# Designing a minibinder against a Stenotrophomonas peptidase-domain protein

The target is a peptidase S24/S26A/S26B/S26C domain-containing protein from Stenotrophomonas.

Target sequence: MGDVCMSTQPHPQIQSYPSPVLMPPPNGQAYVLVRDNLNAPTFEIGDVLQVDLSVVRCRWDGVYVIELNGRQIVRRVQVRPGKNGRPSFYVFTTSNRDLGFFVELDDLIVLGEVKTVCCVRSVS

Starting binder sequence: GEIAMQLASMEWLFENQGPDNEALEKTVEKYKALIEKKDEEEANSLFWEFLYEKRKAMLAAEDAQ

Backbone model:
Amino acid sequence: MGDVCMSTQPHPQIQSYPSPVLMPPPNGQAYVLVRDNLNAPTFEIGDVLQVDLSVVRCRWDGVYVIELNGRQIVRRVQVRPGKNGRPSFYVFTTSNRDLGFFVELDDLIVLGEVKTVCCVRSVS
Amino acid sequence: GEIAMQLASMEWLFENQGPDNEALEKTVEKYKALIEKKDEEEANSLFWEFLYEKRKAMLAAEDAQ
């Protein structure tokens, strides 16, 4: 008996639906578009970052959205021992650790922590 | 593009912020109005201003603990 369920509606279990669906951001996160190539190749123009907005201080090494000179930028930030028992922060592009700079605790403006990068790549 | 992603981020946060979302609701409405006027630079600035305000609120809440 080969009665196949042929009149089934779209049977998603049998068919693959390749659809580019933009998922809503995870709770407490925002999408941030990469607008420059200063962190290439780790983050390239057109990549979408998922940024954890609950992170407003750099308490551990990571990649953050910060403010510098009135602009929002993406940088790797490392917590370093500072003088007087307070932390200092080494801020650098993901591509060039040697050209970073230090920022004091009160001067570091953290807008969120990058958790995920969604990369767009050519398929050829 | 970017506008759709920023709006999705703001609207999702609005729907999931919990009991006090009046300021967020006003910001989303203003953002939509700017997009209807095709003022994308100002809309982008409003998105970041929203994030600055959220950061300030979170820091104030931490200091109150």
């Amino acid at each position: 008996m080969g009665d196949v369920c042929m009149s089934t509606q779209p049977h998603p279990q049998i068919q693959s639906y390749p659809s580019p669906v933009l998922m809503p951001p995870p709770n407490g996160q925002a999408y941030v578009l990469v607008r420059d190539n200063l962190n290439a190749p780790t983050f390239e123009i057109g990549d979408v970052l998922q940024v954890d907005l609950s992170v407003v201080r750099c308490r551990w090494d990571g990649v953050y959205v910060i403010e510098l000179n009135g602009r929002q930028i993406v940088r790797r930030v490392q917590v370093r021992p500072g003088k007087n028992g307070r932390p200092s922060f080494y801020v650098f592009t993901t591509s060039n650790r040697d050209l970073g700079f230090f920022v004091e605790l009160d001067d570091l403006i953290v807008l969120g922590e990058v958790k995920t990068v969604c990369c767009v790549r050519s398929v050829s | 593009g970017e506008i759709a992603m920023q709006l999705a981020s703001m609207e999702w946060l609005f729907e999931n912020q919990g009991p006090d979302n009046e300021a967020l609701e006003k910001t989303v409405e203003k953002y939509k109005a700017l997009i209807e006027k095709k003022d994308e630079e100002e809309a982008n600035s409003l998105f970041w201003e929203f994030l600055y305000e959220k950061r300030k609120a979170m820091l104030a809440a931490e200091d109150a603990q």

All structures and binding changes described here are computational predictions, and none has been checked by measurement.

## 1. R55Q

The R55Q mutant is predicted to bind more weakly than the starting design, which remains the parent sequence. In helix 3 of the binder, R55 lies against target V56 and I109 and hydrogen-bonds to the backbone of target V110. Glutamine yields no reliable model of the complex. It can donate hydrogen bonds too, but is shorter and uncharged, so it may be unable to fill both roles.

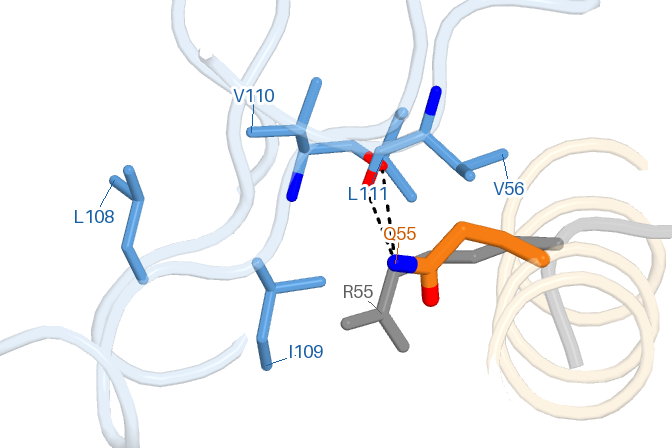
R55Q near target V56, I109 and V110, with the old side chain in gray, the new one in orange and target residues in blue. Dashes in these pictures mark polar contacts in a single prediction; the text goes by what most predictions agree on, which may be fewer bonds.

## 2. F47M and L59F

With F47M and L59F together, predicted affinity falls sharply, and the parent sequence is kept. Binder F47 only grazes target A30 and Y31, while L59 rests against target V56 and R57. The mutant has no dependable placement on the target. A rigid ring at 59 might crowd the interface, or F47 might support the binder's fold, but the two effects cannot be separated.

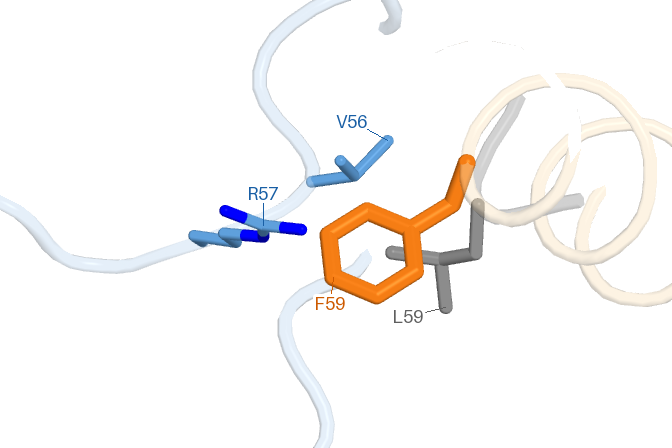
L59F beside target V56 and R57.

## 3. E2L

E2L leaves predicted affinity about the same and is not adopted. In helix 1, binder E2 touches target L33 and forms a salt bridge with target R35. Leucine keeps the L33 contact but cannot pair with a charge, and the hydrogen bond from binder N44 to R35 also disappears. These polar links appear to contribute little, perhaps because water competes for them.

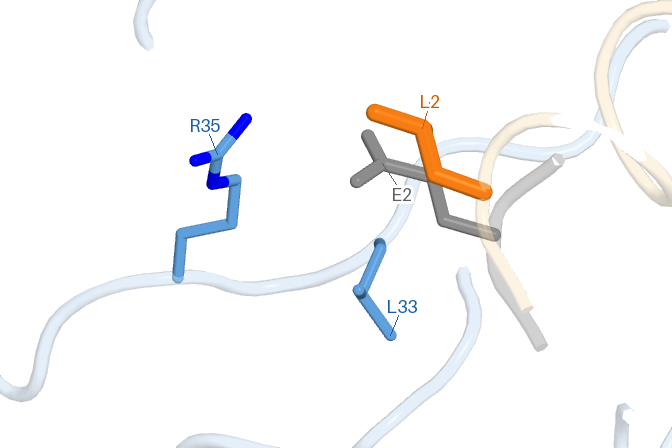
E2L with target L33 and R35.

## 4. R55L

The R55L mutant is predicted to bind much more weakly, so arginine stays. Leucine could in principle suit the nonpolar target residues V56 and I109, but its side chain cannot hydrogen-bond to the backbone of V110, and no trustworthy complex emerges. Taken with R55Q, this suggests that the site needs both a long reach and a polar tip.

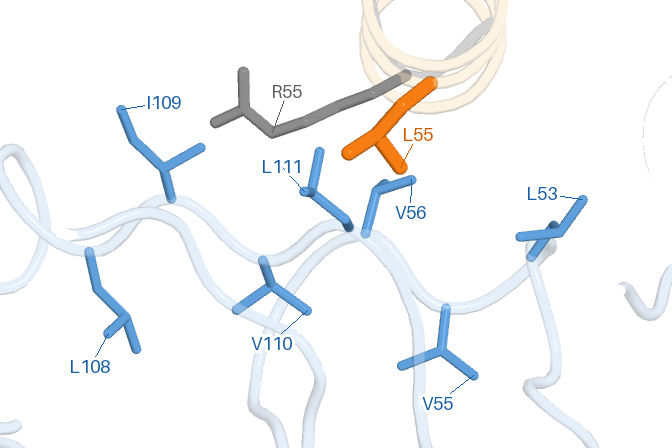
R55L overlaid on the earlier pose, near target V56, I109 and V110.

## 5. K54D and L59M

Predicted affinity drops steeply for K54D with L59M, and neither is kept. In the parent sequence, binder K54 leans on target L53, and L59 meets target V56 and R57. The mutant's position is uncertain. Aspartate reverses the charge at 54 and removes the hydrocarbon stretch that suits a neighbouring leucine, although the methionine at 59 could also be responsible.

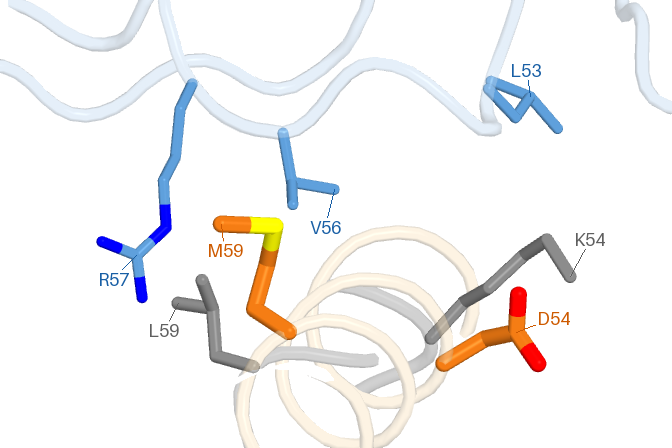
L59M and K54D overlaid on the earlier pose, with target L53, V56 and R57.

## 6. R55M and M58R

Combining R55M with M58R gives a mutant predicted to bind far more weakly, and the parent sequence stands. Methionine cannot reproduce the hydrogen bond from R55 to target V110, while arginine brings a charge to where binder M58 covers target S54 and V56. No convincing bound arrangement is found. Losing R55 could be enough, so this says little about position 58.

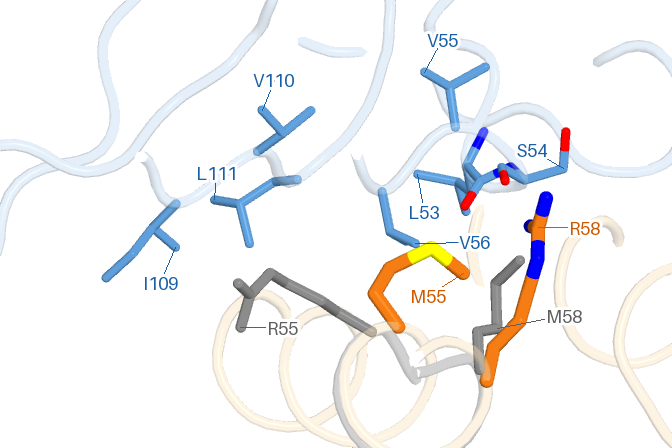
R55M and M58R overlaid on the earlier pose, near target S54, V56 and V110.

## 7. E2Y

E2Y makes no appreciable difference to predicted affinity, and the parent sequence is unchanged. Like leucine, tyrosine stays against target L33, while target R35 loses its links to binder positions 2 and 44. Acidic, aliphatic and aromatic side chains all fare similarly here, which points to a tolerant position.

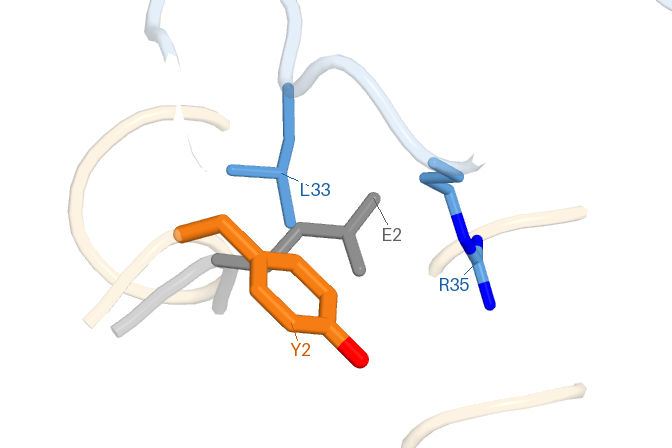
E2Y with target L33 and R35.

## 8. E2M, M5H and L59V

The mutant carrying E2M, M5H and L59V is predicted to bind much more tightly and becomes the new parent sequence. Binder M5 lay against target Y31, L33 and V48. H5 keeps Y31 but now nestles against target V21, M23, P24 and P25, hydrogen-bonding to the backbone of V21 and M23. M2 moves from target L33 to Y31, and the smaller V59 retains target R57 while releasing V56.

Other contacts adjust. Binder S9 switches its hydrogen bond from the backbone of target Y31 to that of Q29, binder K54 gains one to the backbone of target L53, and binder Y52 reaches target I109. The links to target R35 go, as does the contact of binder W12 with target P25. Histidine's flat, polar ring is a plausible source of the gain, but no mutant isolates it.

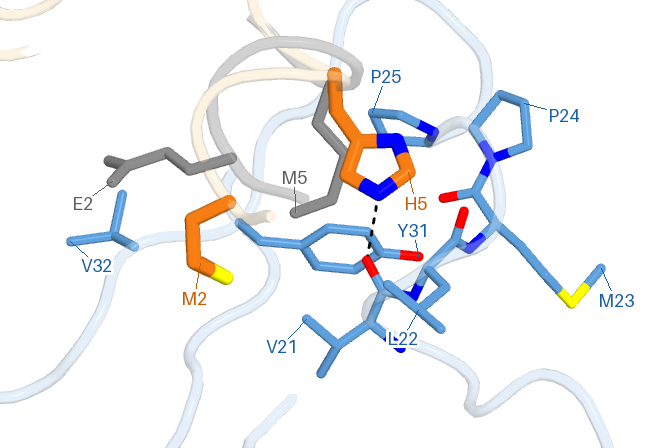
M5H and E2M near target V21, M23, P25 and Y31, with the old binder overlaid on the new pose.

## 9. M2S, H5M and Q17F

M2S, H5M and Q17F together lower predicted affinity greatly and are discarded. M5 touches target V21, Y31 and V48 but cannot make histidine's hydrogen bonds. S2 sits against target L33 instead of Y31, and F17 reaches target G28, where Q17 had no lasting partner.

The binder also shifts. Its S9 returns from the backbone of target Q29 to that of Y31, and its R55 loses the hydrogen bonds it makes in the parent sequence to the backbone of target V56 and L108. Substitutions in helix 1 can thus disturb helix 3, though which one does so is unresolved.

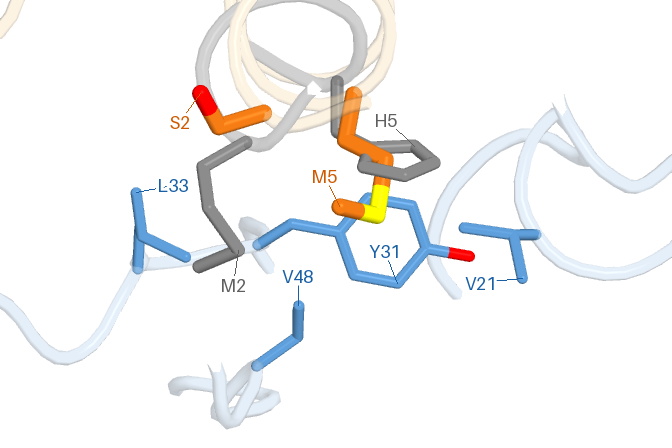
H5M and M2S near target V21, Y31, L33 and V48, with the old binder overlaid on the new pose.

## 10. R55M and V59Q

For R55M with V59Q, predicted affinity falls a long way, so the parent sequence is retained. Binder R55 hydrogen-bonds to the backbone of target V56 and L108 and lies along V56, I109 and L111, while binder V59 touches target R57. The mutant cannot be placed reliably. Methionine's lack of a hydrogen-bond donor is a likely cause, though Q59 may contribute.

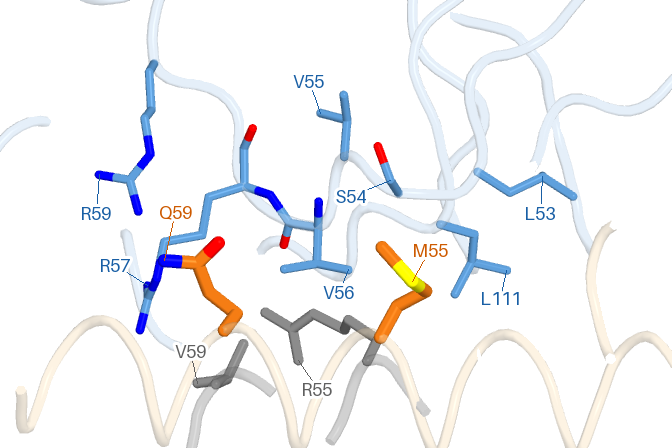
R55M and V59Q overlaid on the earlier pose, near target V56, R57 and L111.

## 11. S9A

Predicted affinity rises with S9A, which joins the parent sequence. Serine's hydrogen bond to the backbone of target Q29 is gone, and alanine only brushes target Q29, A30 and L53. Binder H5 also loses its hydrogen bond to target V21 and its close fit against M23. The contacts do not explain the gain. Alanine favors helices more than serine does and costs less to remove from water, either of which might outweigh these losses.

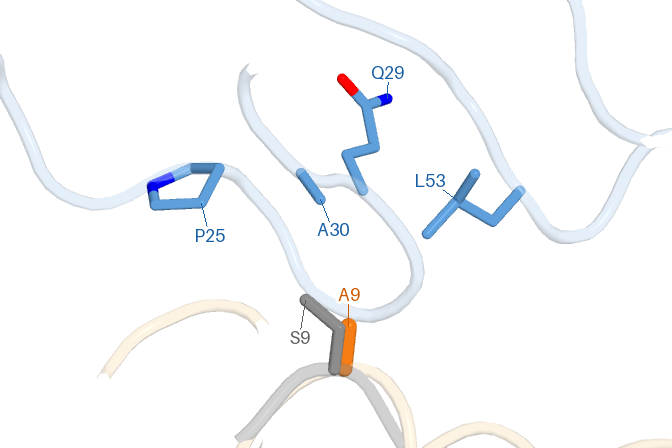
S9A among target P25, Q29, A30 and L53.

## 12. L51F and R55K

The L51F and R55K mutant is predicted to bind far more weakly and is set aside. Binder L51 rests on target L53, and R55 bonds to the backbone of target V56 and L108 despite the like charge of target R57 nearby. The mutant yields no credible complex. Lysine keeps the charge but lacks arginine's broad, flat array of donors, which may matter more. The bulkier F51 could equally be crowding L53.

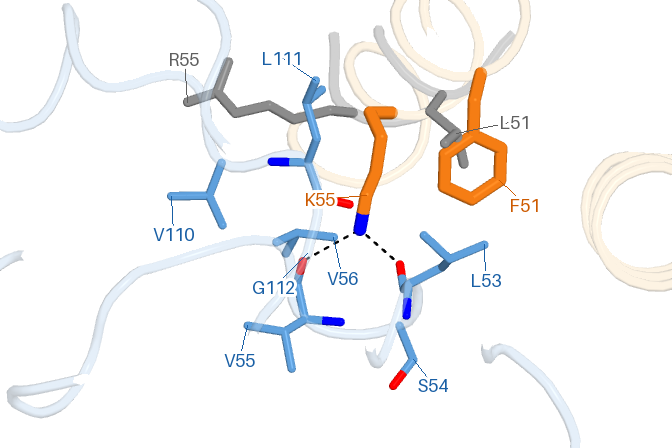
R55K and L51F near target L53, V56, V110 and L111.

## 13. H5L, W48Y and Y52L

A large fall in predicted affinity follows H5L, W48Y and Y52L, and none is carried forward. Binder W48 spans target V32, V65, Q72 and L111, whereas the smaller tyrosine keeps only Q72 and L111. L52 still meets target E67 but trades I109 for L111, and L5 leaves target P25 and Y31 for L22.

The binder moves, parting its L13 from target G28 and S54 and breaking a hydrogen bond from its Q17 to the S54 backbone. New hydrogen bonds, from binder W12 to target N27 and binder R55 to target V110, do not compensate. Poorer coverage of the nonpolar patch under W48 is one reasonable explanation among several.

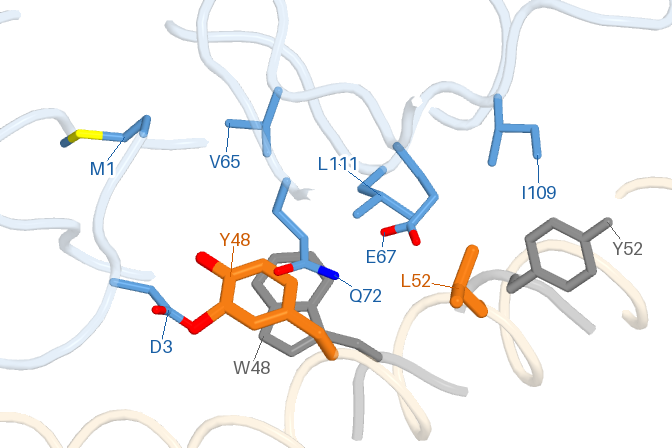
W48Y and Y52L near target V65, E67, Q72, I109 and L111.

## 14. H5E and W12S

With H5E and W12S, the binder is predicted to bind much more weakly, and the parent sequence holds. Binder H5 sits against target P25 and Y31, and W12 covers target N27 and G28. The mutant's placement is doubtful. Flat rings suit proline, tyrosine and the exposed backbone around glycine, so losing both rings probably deprives helix 1 of much of its contact surface. Their separate shares are unknown.

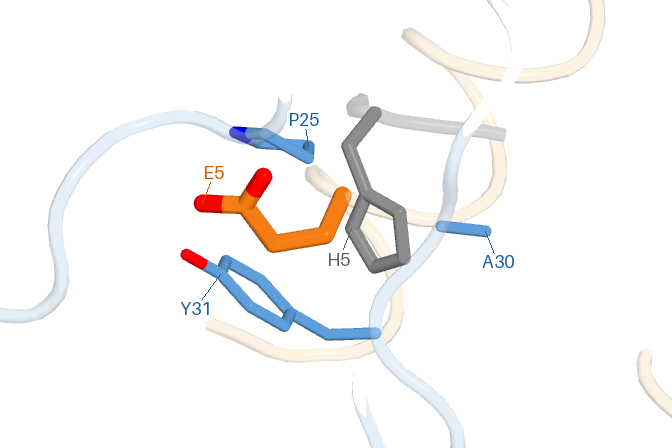
H5E beside target P25, A30 and Y31.

## 15. P19L and E53Q

The mutant with P19L and E53Q is predicted to bind more tightly and takes over as the parent sequence. Neither binder position, 19 in a loop or 53 in helix 3, contacts the target consistently before or after. The only new contact is between binder W48 and target L53. The effect is presumably indirect, perhaps through a freer loop or the removal of a negative charge, and cannot be assigned to either substitution.

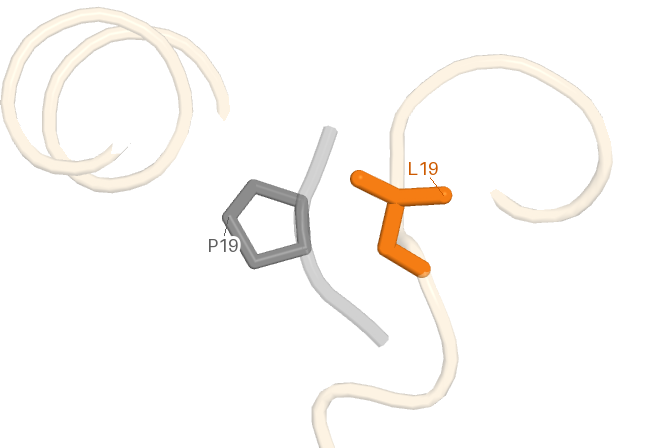
P19L, with no target residue close enough to be drawn.

## 16. M58I

Predicted affinity is essentially level after M58I, so methionine is retained. Both side chains rest against target V56. This nonpolar contact appears to accept a branched side chain as readily as an unbranched one.

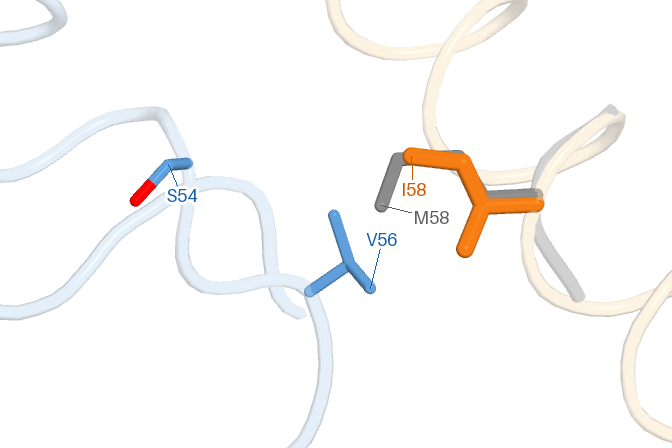
M58I next to target S54 and V56.

## 17. F47I and K54G

F47I with K54G sends predicted affinity sharply down, and both are dropped. Both binder residues engage target L53 in the parent sequence, F47 by nonpolar contact and K54 by a hydrogen bond to its backbone. The mutant has no well-defined bound position. Glycine removes the side chain and tends to destabilize helices, while isoleucine offers less surface than phenylalanine. Either could loosen the hold on L53.

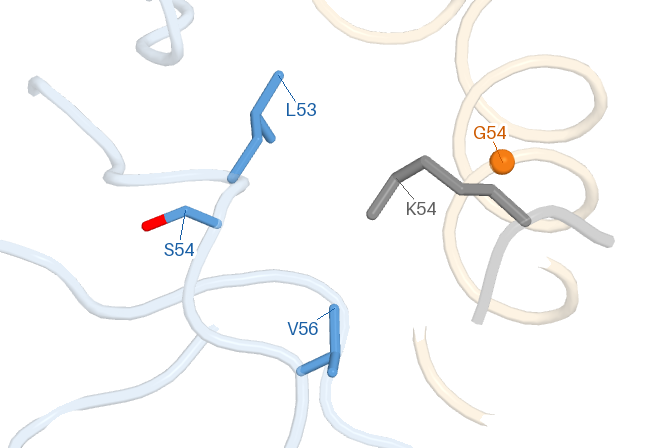
K54G near target L53, S54 and V56.

## 18. Q17L and L51S

The Q17L and L51S mutant is predicted to bind far more weakly and does not replace the parent sequence. Binder Q17 touches target S54 and hydrogen-bonds to its backbone, whereas L17 finds no stable partner. Binder L51 lies against target L53, but the small, polar serine only skims L53 and L111. Binder Q6 gains a hydrogen bond to the backbone of target Y31, and binder A9 and F47 settle against target A30. These gains apparently cannot offset the combined losses around L53 and S54.

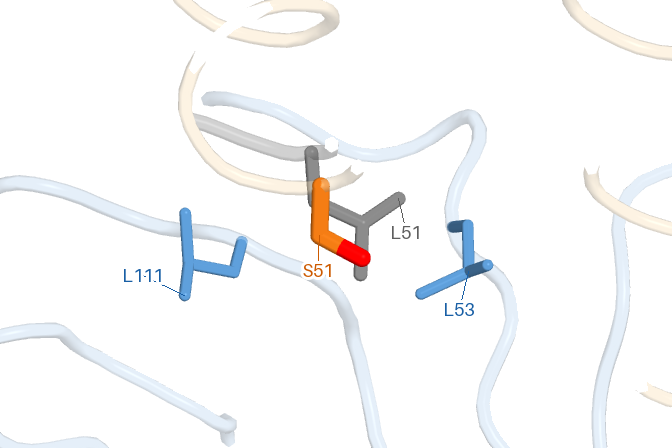
L51S with target L53 and L111.

## What this target wants from a binder

The best design carries E2M, M5H, S9A, P19L, E53Q and L59V. It is predicted to bind much more tightly than the starting design, and its interface is modelled with confidence.

Final binder sequence: GMIAHQLAAMEWLFENQGLDNEALEKTVEKYKALIEKKDEEEANSLFWEFLYQKRKAMVAAEDAQ

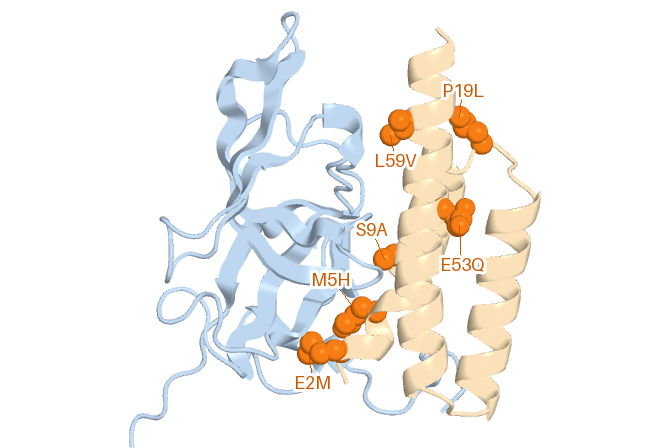
The final complex, with the target in pale blue, the binder in pale orange and side chains that differ from the start as orange spheres.

The predictions most clearly favor arginine at binder position 55, lying along target V56 and I109 and donating hydrogen bonds to the backbone of V56 and L108. Every mutant lacking it loses predicted affinity, including both single substitutions.

Elsewhere on helix 3, the models favor a large aromatic side chain at 48, covering target V32, L53, V65, Q72 and L111, with Y52 beside target E67 and I109. Target L53 is further enclosed by nonpolar binder F47 and L51, and K54 bonds to its backbone. Position 58 accepts methionine or isoleucine. Near the helix end, the compact V59 touches target R57, binder E62 forms salt bridges with target R57 and R59, and binder D63 also pairs with R57, although neither acid is tested by substitution.

On helix 1, the predictions favor rings at 5 and 12, against target P25 and Y31 and target N27 and G28 respectively, and alanine over serine at 9. Binder L13 supplies nonpolar contact with target G28, L53 and S54, and Q17 supplies a donor for the S54 backbone. Position 2 is tolerant, and its salt bridge to target R35 appears dispensable. Apart from positions 2, 9, 55 and 58, the evidence comes from combined substitutions or modelled contacts alone and is less certain.

The predictions argue against replacing R55, shrinking the side chains around target L53, or giving up the rings at 5, 12 and 48. They also caution against judging a design by its hydrogen bonds alone, since predicted affinity can rise when some are lost, or when the substituted residues make no steady contact with the target.